Shaping a Minibinder for an Hpt Domain

A histidine, able both to hydrogen-bond and to offer its ring for packing, stands on the helical surface of our target, the Hpt domain-containing protein from Defluviimonas. A 93-residue minibinder lays its sheet across that surface.

Target sequence: MSDERIDKSALKRLIAVIGGAFEDFEELRDDYVSGAPDLVEALRTSGAEADWSAMRIAAHTLKSNARDFGATRLAQLCERLEHQCRDGSVDAPQQKIDEIAAEERASREALISVSANDVTGD

Starting binder: SLIEYLERNPKLAEAVPELPLEVLEEAKEKGASELEKTFKIPDADVDVKIVYRGDDDDFLLVQREGGGRSIKLFHVEKDEIDDIKDNLERNRV

Every structure and outcome here comes from computation, so each is plausible but untested by experiment.

The histidine is target His60. The site also offers hydrophobic Leu14, Val17, Ile18 and Leu28, along with acidic Asp24, Glu27 and Asp68. Each step mutates the template, meaning the best binder so far. From here on, residues belong to the binder unless marked as the target's.

1. Problem: What follows from p.His75Tyr and p.Glu77Leu, both on strand 4? Solution: Predicted affinity rises, and the pair enters the template. Tyr75 keeps the histidine's packing against target Ser64 and Asp68 and its hydrogen bond to the latter, while also reaching target Asn65. Leu77 stays against target His60 but gives up a salt bridge to target Lys63. Elsewhere, Asp56 pairs with target Arg67, and Asp58 engages target His60. Either mutation could be responsible.

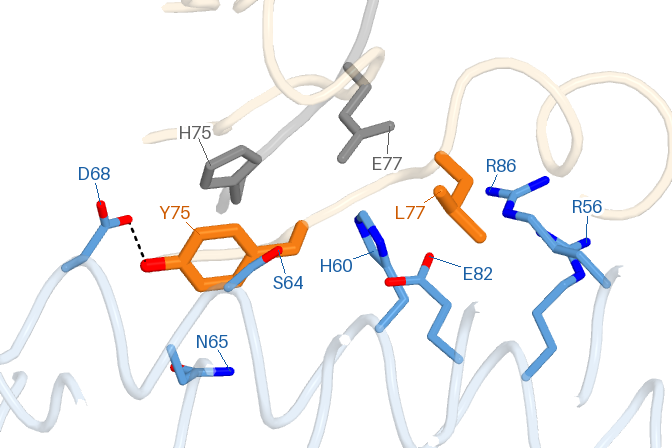
Mutations p.His75Tyr and p.Glu77Leu, with old side chains gray, new ones orange, and target residues including His60, Ser64, Asn65 and Asp68 blue. Here and below, any dashes link polar atoms that lie close in one sampled model; the discussion ignores those that don't recur across predictions.

2. Problem: How does a flexible side chain compare with the ring, in p.Tyr75Met? Solution: It is disfavored by the calculation, so Tyr75 stays. Methionine lies against target His60, Thr61 and Ser64, abandoning target Asn65 and Asp68 and the hydrogen bond. A rigid ring with a polar tip probably suits this polar patch better.

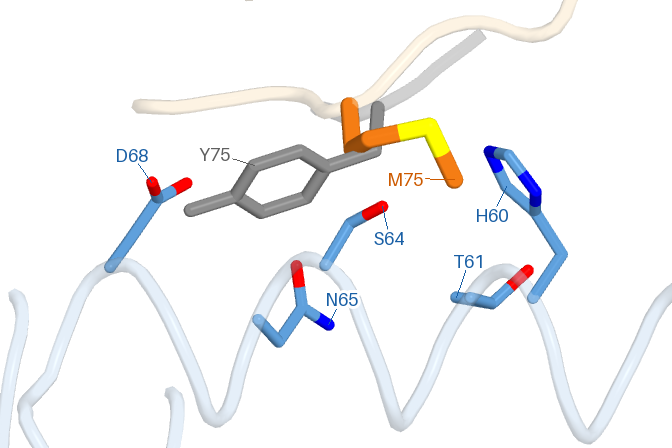
Mutation p.Tyr75Met among target His60, Thr61, Ser64, Asn65 and Asp68.

3. Problem: What does a longer acid on strand 3 do, in p.Asp58Glu? Solution: The variant is superior by the score and becomes the template. Both acids hydrogen-bond to target His60 and Ser64 and rest against the histidine, so the contacts do not explain the gain. Perhaps the extra methylene lets the same bonds form with less strain.

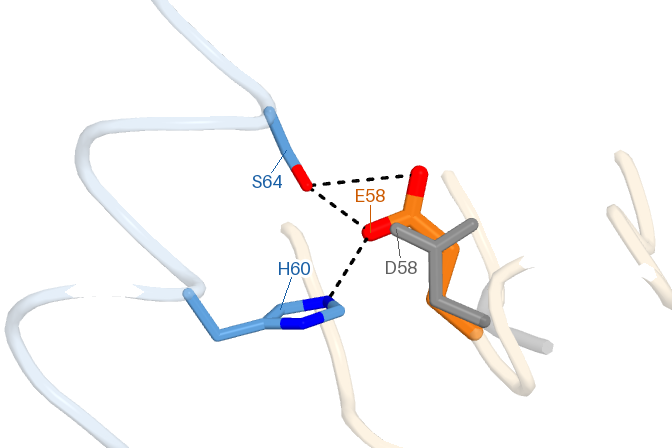
Mutation p.Asp58Glu beside target His60 and Ser64.

4. Problem: And a larger hydrophobic residue on that strand, p.Val62Ile? Solution: Predicted affinity is about the same, and the template stands. Valine touches target Ile18, whereas isoleucine covers target Val17 too, and Lys72 gains a salt bridge to target Asp31. Added contacts need not bring an advantage.

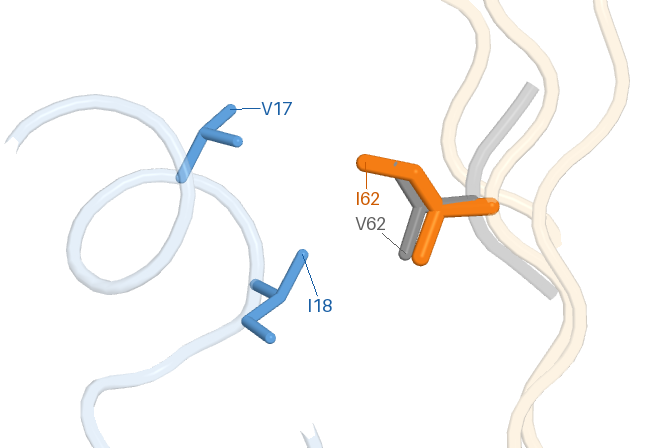
Mutation p.Val62Ile beside target Val17 and Ile18.

5. Problem: What if p.Val62Ile comes with p.Val46Ala on strand 2 and p.Asn91Gly in helix 3? Solution: The combination is favored by the calculation, and all three are carried forward. Ile62 again spans target Val17 and Ile18, and the Lys72 bridge reappears. Positions 46 and 91 have no lasting target contact before or after. Since Ile62 alone was neutral, one or both companions seem to matter, for reasons the contacts do not reveal.

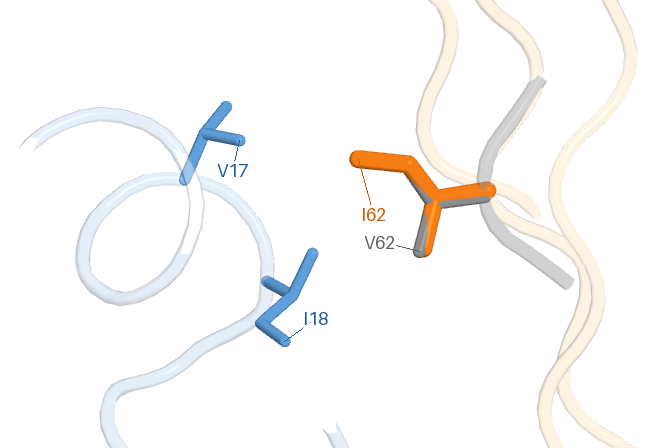
Mutation p.Val62Ile with target Val17 and Ile18.

6. Problem: How does the binder respond to p.Glu58Met, p.Ser70Asn and p.Glu80Ile? Solution: Predicted affinity falls, and none is kept. Met58 loses the hydrogen bonds to target His60 and Ser64, although Asp56 picks up both partners. Position 70 on strand 4 still only grazes target Glu27, as position 80 in helix 3 does target Ile57. Losing the carboxylate at 58 is a plausible cause, though not an isolated one.

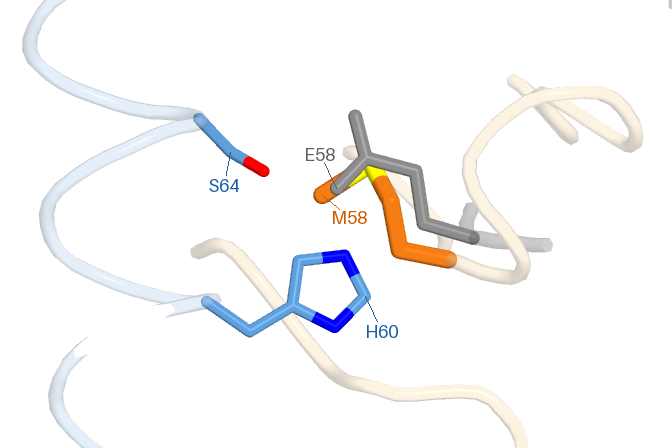
Mutation p.Glu58Met near target His60 and Ser64.

7. Problem: What comes of p.Asp56Asn in a loop, with p.Arg69Trp on strand 4? Solution: The calculation is indifferent, so the template is unchanged. Asp56 has salt bridges to target Lys63 and Arg67, while the neutral amide hydrogen-bonds to both and to target Ser64, possibly an even exchange. Trp69, like the arginine, merely brushes target Glu27.

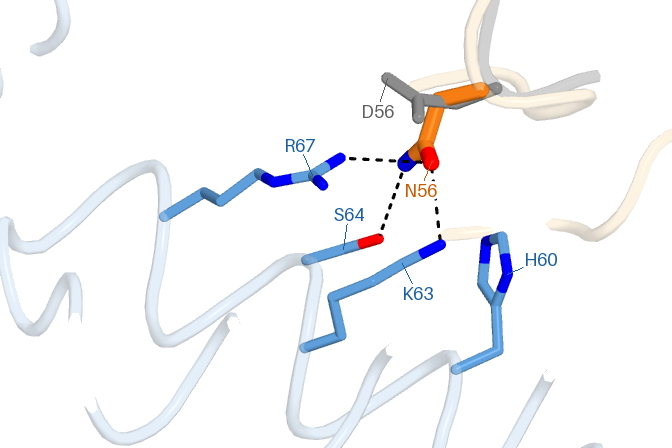
Mutation p.Asp56Asn among target His60, Lys63, Ser64 and Arg67.

8. Problem: Where do p.Glu58Lys, p.Arg64Tyr and p.Ile71Leu lead? Solution: The variant is far inferior by the score and is dropped. No reliable bound arrangement emerges, so we can read only the old contacts. Glu58 bonds to target His60 and Ser64. Arg64, on strand 3, bonds to the backbone of target Ile18 and pairs with target Asp24. Ile71, on strand 4, lies against target Asp24, Glu27 and Leu28. Reversing one charge, removing another and reshaping a packed side chain may undo several anchors at once.

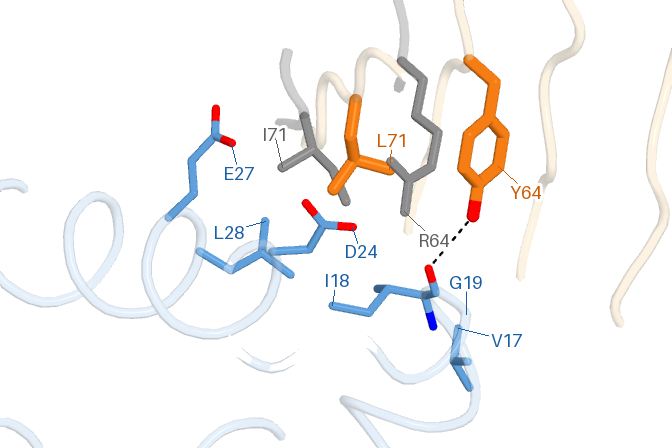
Mutations p.Ile71Leu and p.Arg64Tyr with target Ile18, Asp24, Glu27 and Leu28.

9. Problem: What about p.Val51Asp and p.Arg53Leu on strand 2? Solution: Predicted affinity falls steeply, and both are discarded. The binder cannot be placed with confidence. In the template, Val51 sits lightly by target Val17, and Arg53 forms a salt bridge with target Asp68. Leucine cannot make that bridge, and aspartate would bring charge near a hydrophobic surface. Either could be costly.

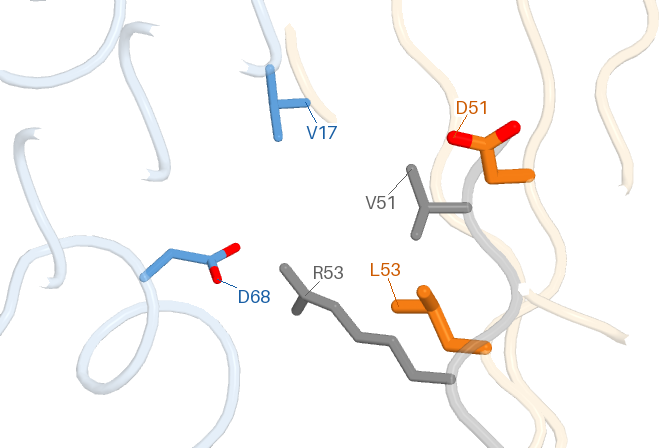
Mutations p.Arg53Leu and p.Val51Asp with target Val17 and Asp68.

10. Problem: Does a branched side chain on strand 4, p.Ser70Thr, make a difference? Solution: The two designs are about level by the score, and serine remains. Threonine generally suits strands, but either residue only skims target Glu27.

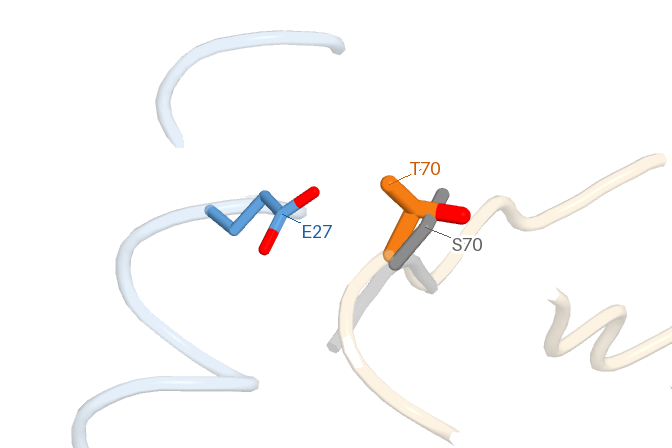
Mutation p.Ser70Thr near target Glu27.

11. Problem: What happens with p.Glu14Arg in helix 2, p.Val51Ile on strand 2 and p.Asn87Ala in helix 3? Solution: Predicted affinity hardly moves, and none is adopted. The helical positions make no steady contact with the target, and Ile51 meets target Val17 as faintly as valine does. Packing of Glu58 on target His60 and of Ile62 on target Val17 lapses without evident net cost.

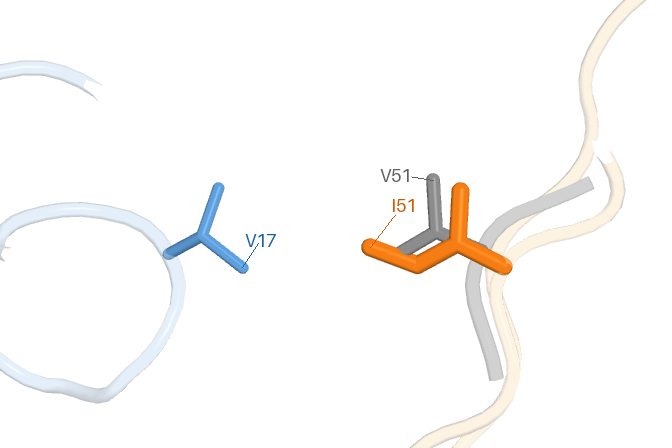
Mutation p.Val51Ile near target Val17.

12. Problem: Suppose p.Val51Ile comes instead with p.Lys28Phe in helix 2 and p.Arg69Gly on strand 4? Solution: This set is disfavored by the calculation and left behind. Ile51 still grazes target Val17, position 28 stays out of contact, and Gly69 loses a faint touch on target Glu27. Elsewhere, Arg64 loses its bond to target Ile18, Ile62 leaves target Val17, and Leu73 leaves target Phe69. Glycine may loosen the strand, though its effect is not separated from the others.

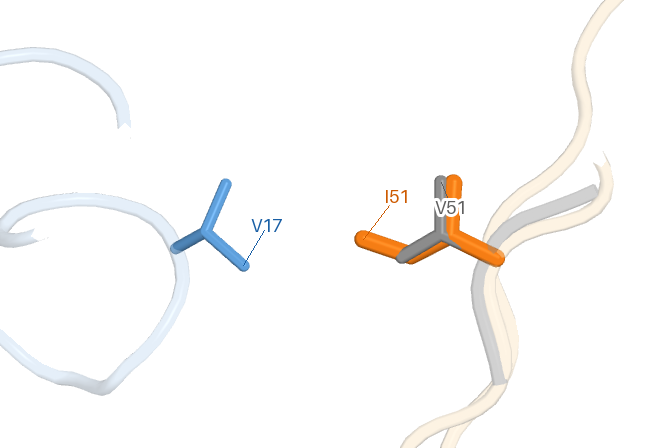
Mutation p.Val51Ile alongside target Val17.

13. Problem: How does p.Ser70Thr fare together with p.Glu80Gln in helix 3? Solution: Predicted affinity rises, and both join the template. Thr70 still skims target Glu27, while Gln80 adds a light touch on target Arg56 to that on target Ile57. Since Thr70 alone was neutral, the gain points to Gln80, alone or in partnership. Such faint contacts offer no clear explanation.

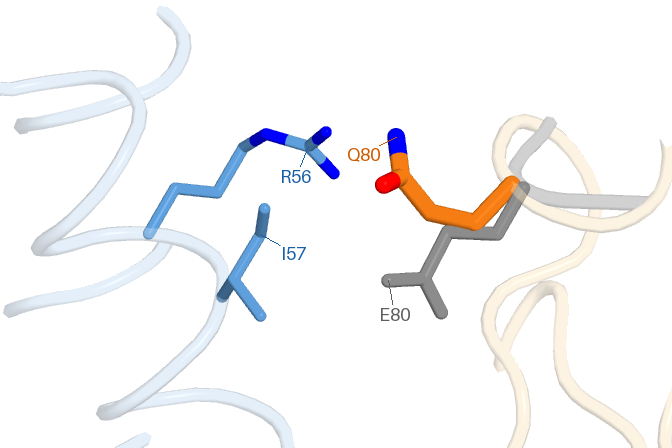
Mutation p.Glu80Gln near target Arg56 and Ile57.

14. Problem: What does a charge reversal in helix 2, p.Glu25Lys, bring? Solution: The calculation shows no real preference, and Glu25 stays. Neither side chain holds a contact with the target, which probably explains the tolerance.

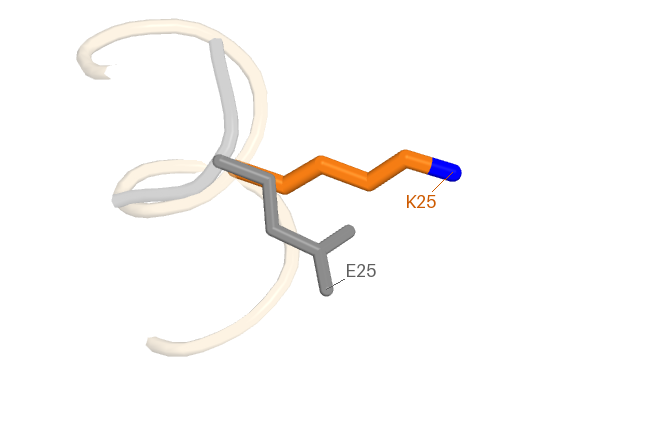
Mutation p.Glu25Lys, with no target residue close enough to draw.

15. Problem: And p.Ile3Glu in helix 1, with p.Pro20Gly in helix 2? Solution: The pair is inferior by the score and is set aside. Neither position engages the target before or after. Leu73 slips off target Phe69, while Asp56 gains a bridge to target Lys63 and Glu58 settles against target His60. These mixed shifts leave the result unexplained, though the binder's own fold may suffer.

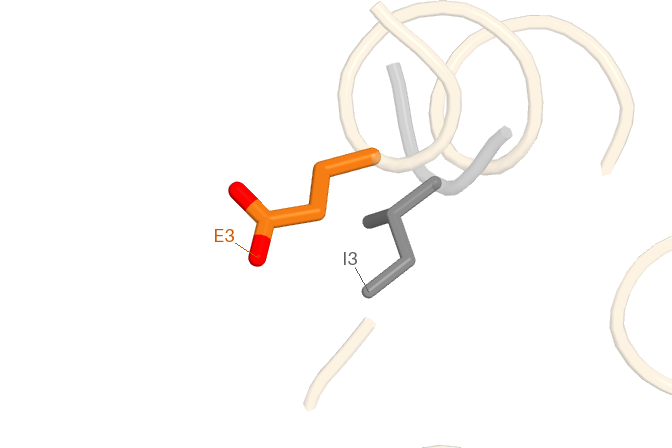
Mutation p.Ile3Glu, with no target residue in range.

16. Problem: What results from p.Tyr75Phe on strand 4 and p.Glu89Asp in helix 3? Solution: Predicted affinity falls, so the template holds. Phe75 preserves the packing against target Ser64, Asn65 and Asp68 but cannot hydrogen-bond to that aspartate, and Leu73 loses target Phe69. Position 89 has no steady target contact in either form. The missing hydroxyl is the likelier cause, consistent with step 2, although Asp89 cannot be excluded.

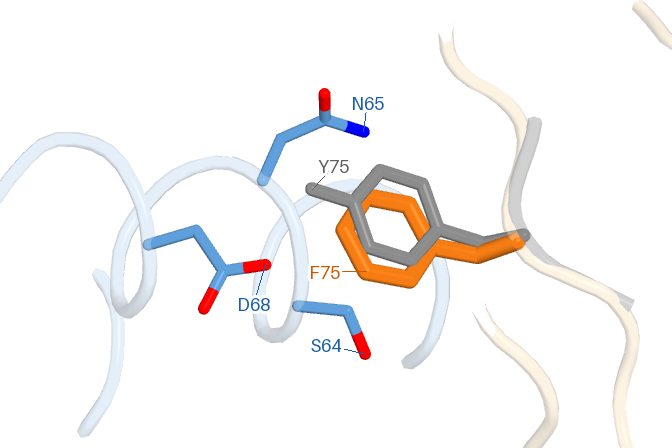
Mutation p.Tyr75Phe beside target Ser64, Asn65 and Asp68.

17. Problem: What should we expect of p.Arg8Glu in helix 1 and p.Leu60Met on strand 3? Solution: The variant roughly ties by the score and is not retained. Leu60 brushes target Asp68, and methionine extends to target Leu14 and Val17 as well, perhaps too lightly to matter. Position 8 remains off the interface.

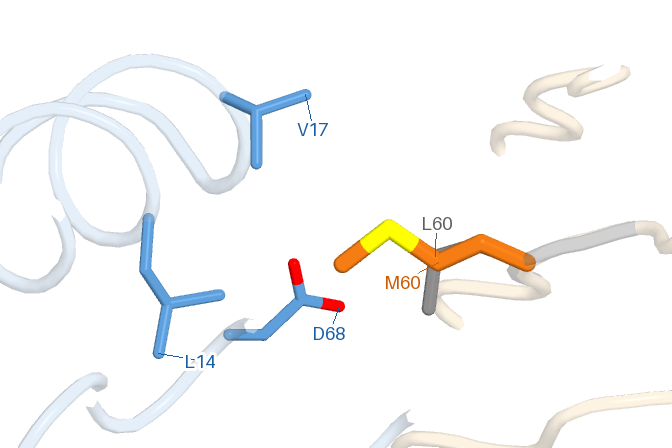
Mutation p.Leu60Met among target Leu14, Val17 and Asp68.

18. Problem: How does p.Gln63Val on strand 3 compare? Solution: Predicted affinity is essentially unchanged, and Gln63 stays. Neither residue makes lasting target contact, and Leu73 parts from target Phe69 without apparent penalty. Side chains alternate faces along a strand, so with Ile62 and Arg64 facing the target, position 63 probably points away.

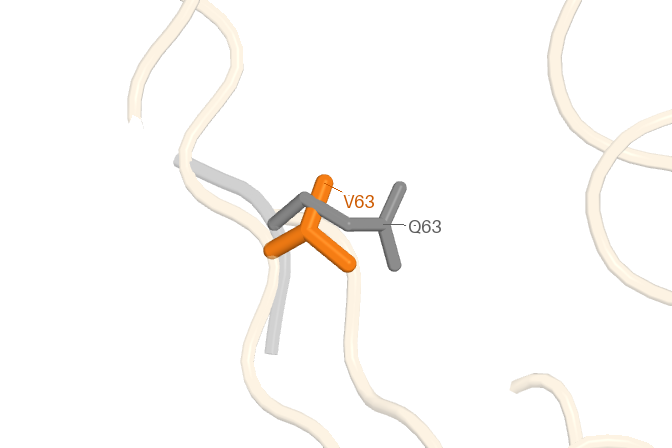
Mutation p.Gln63Val, with no target residue near enough to show.

The best design overall is the template from step 13, which the calculation favors by a wide margin over the start and whose interface is predicted with confidence. It carries p.Val46Ala, p.Asp58Glu, p.Val62Ile, p.Ser70Thr, p.His75Tyr, p.Glu77Leu, p.Glu80Gln and p.Asn91Gly.

Final binder: SLIEYLERNPKLAEAVPELPLEVLEEAKEKGASELEKTFKIPDADADVKIVYRGDDDEFLLIQREGGGRTIKLFYVLKDQIDDIKDNLERGRV

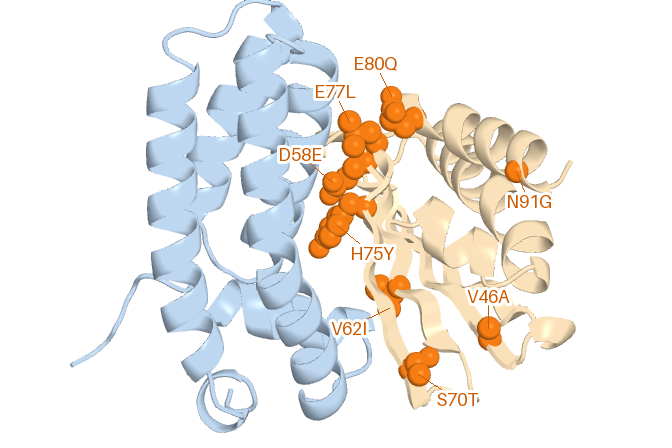
The whole final complex, with the target pale blue, the binder pale orange, and side chains that differ from the start as orange spheres.

What, then, does this target want? Around target His60, Ser64 and Asp68, the predictions favor hydrogen bonding combined with packing: glutamate at binder position 58, tyrosine with its ring and hydroxyl at 75, and leucine at 77 against target Ile57 and His60, with glutamine nearby at 80. Hydrophobic Ile62, Ile71 and Leu73 cover target Val17, Ile18, Leu28 and Phe69.

Complementary charges complete the modelled interface. Arg53, Arg64 and Lys72 meet target Asp68, Asp24 and Asp31, respectively, while Asp56 and Asp79 meet target Arg67 and Arg56. Lys49 and Arg64 also bond to the target backbone at Val17 and Ile18.

The predictions disfavor methionine at 75. On evidence from combined mutations, they also caution against removing the Tyr75 hydroxyl, giving up the charges at 53, 58 or 64, and placing an acid at 51 or glycine at 69. Positions away from the interface deserve care too, since mutations there can shift predicted affinity without touching the target.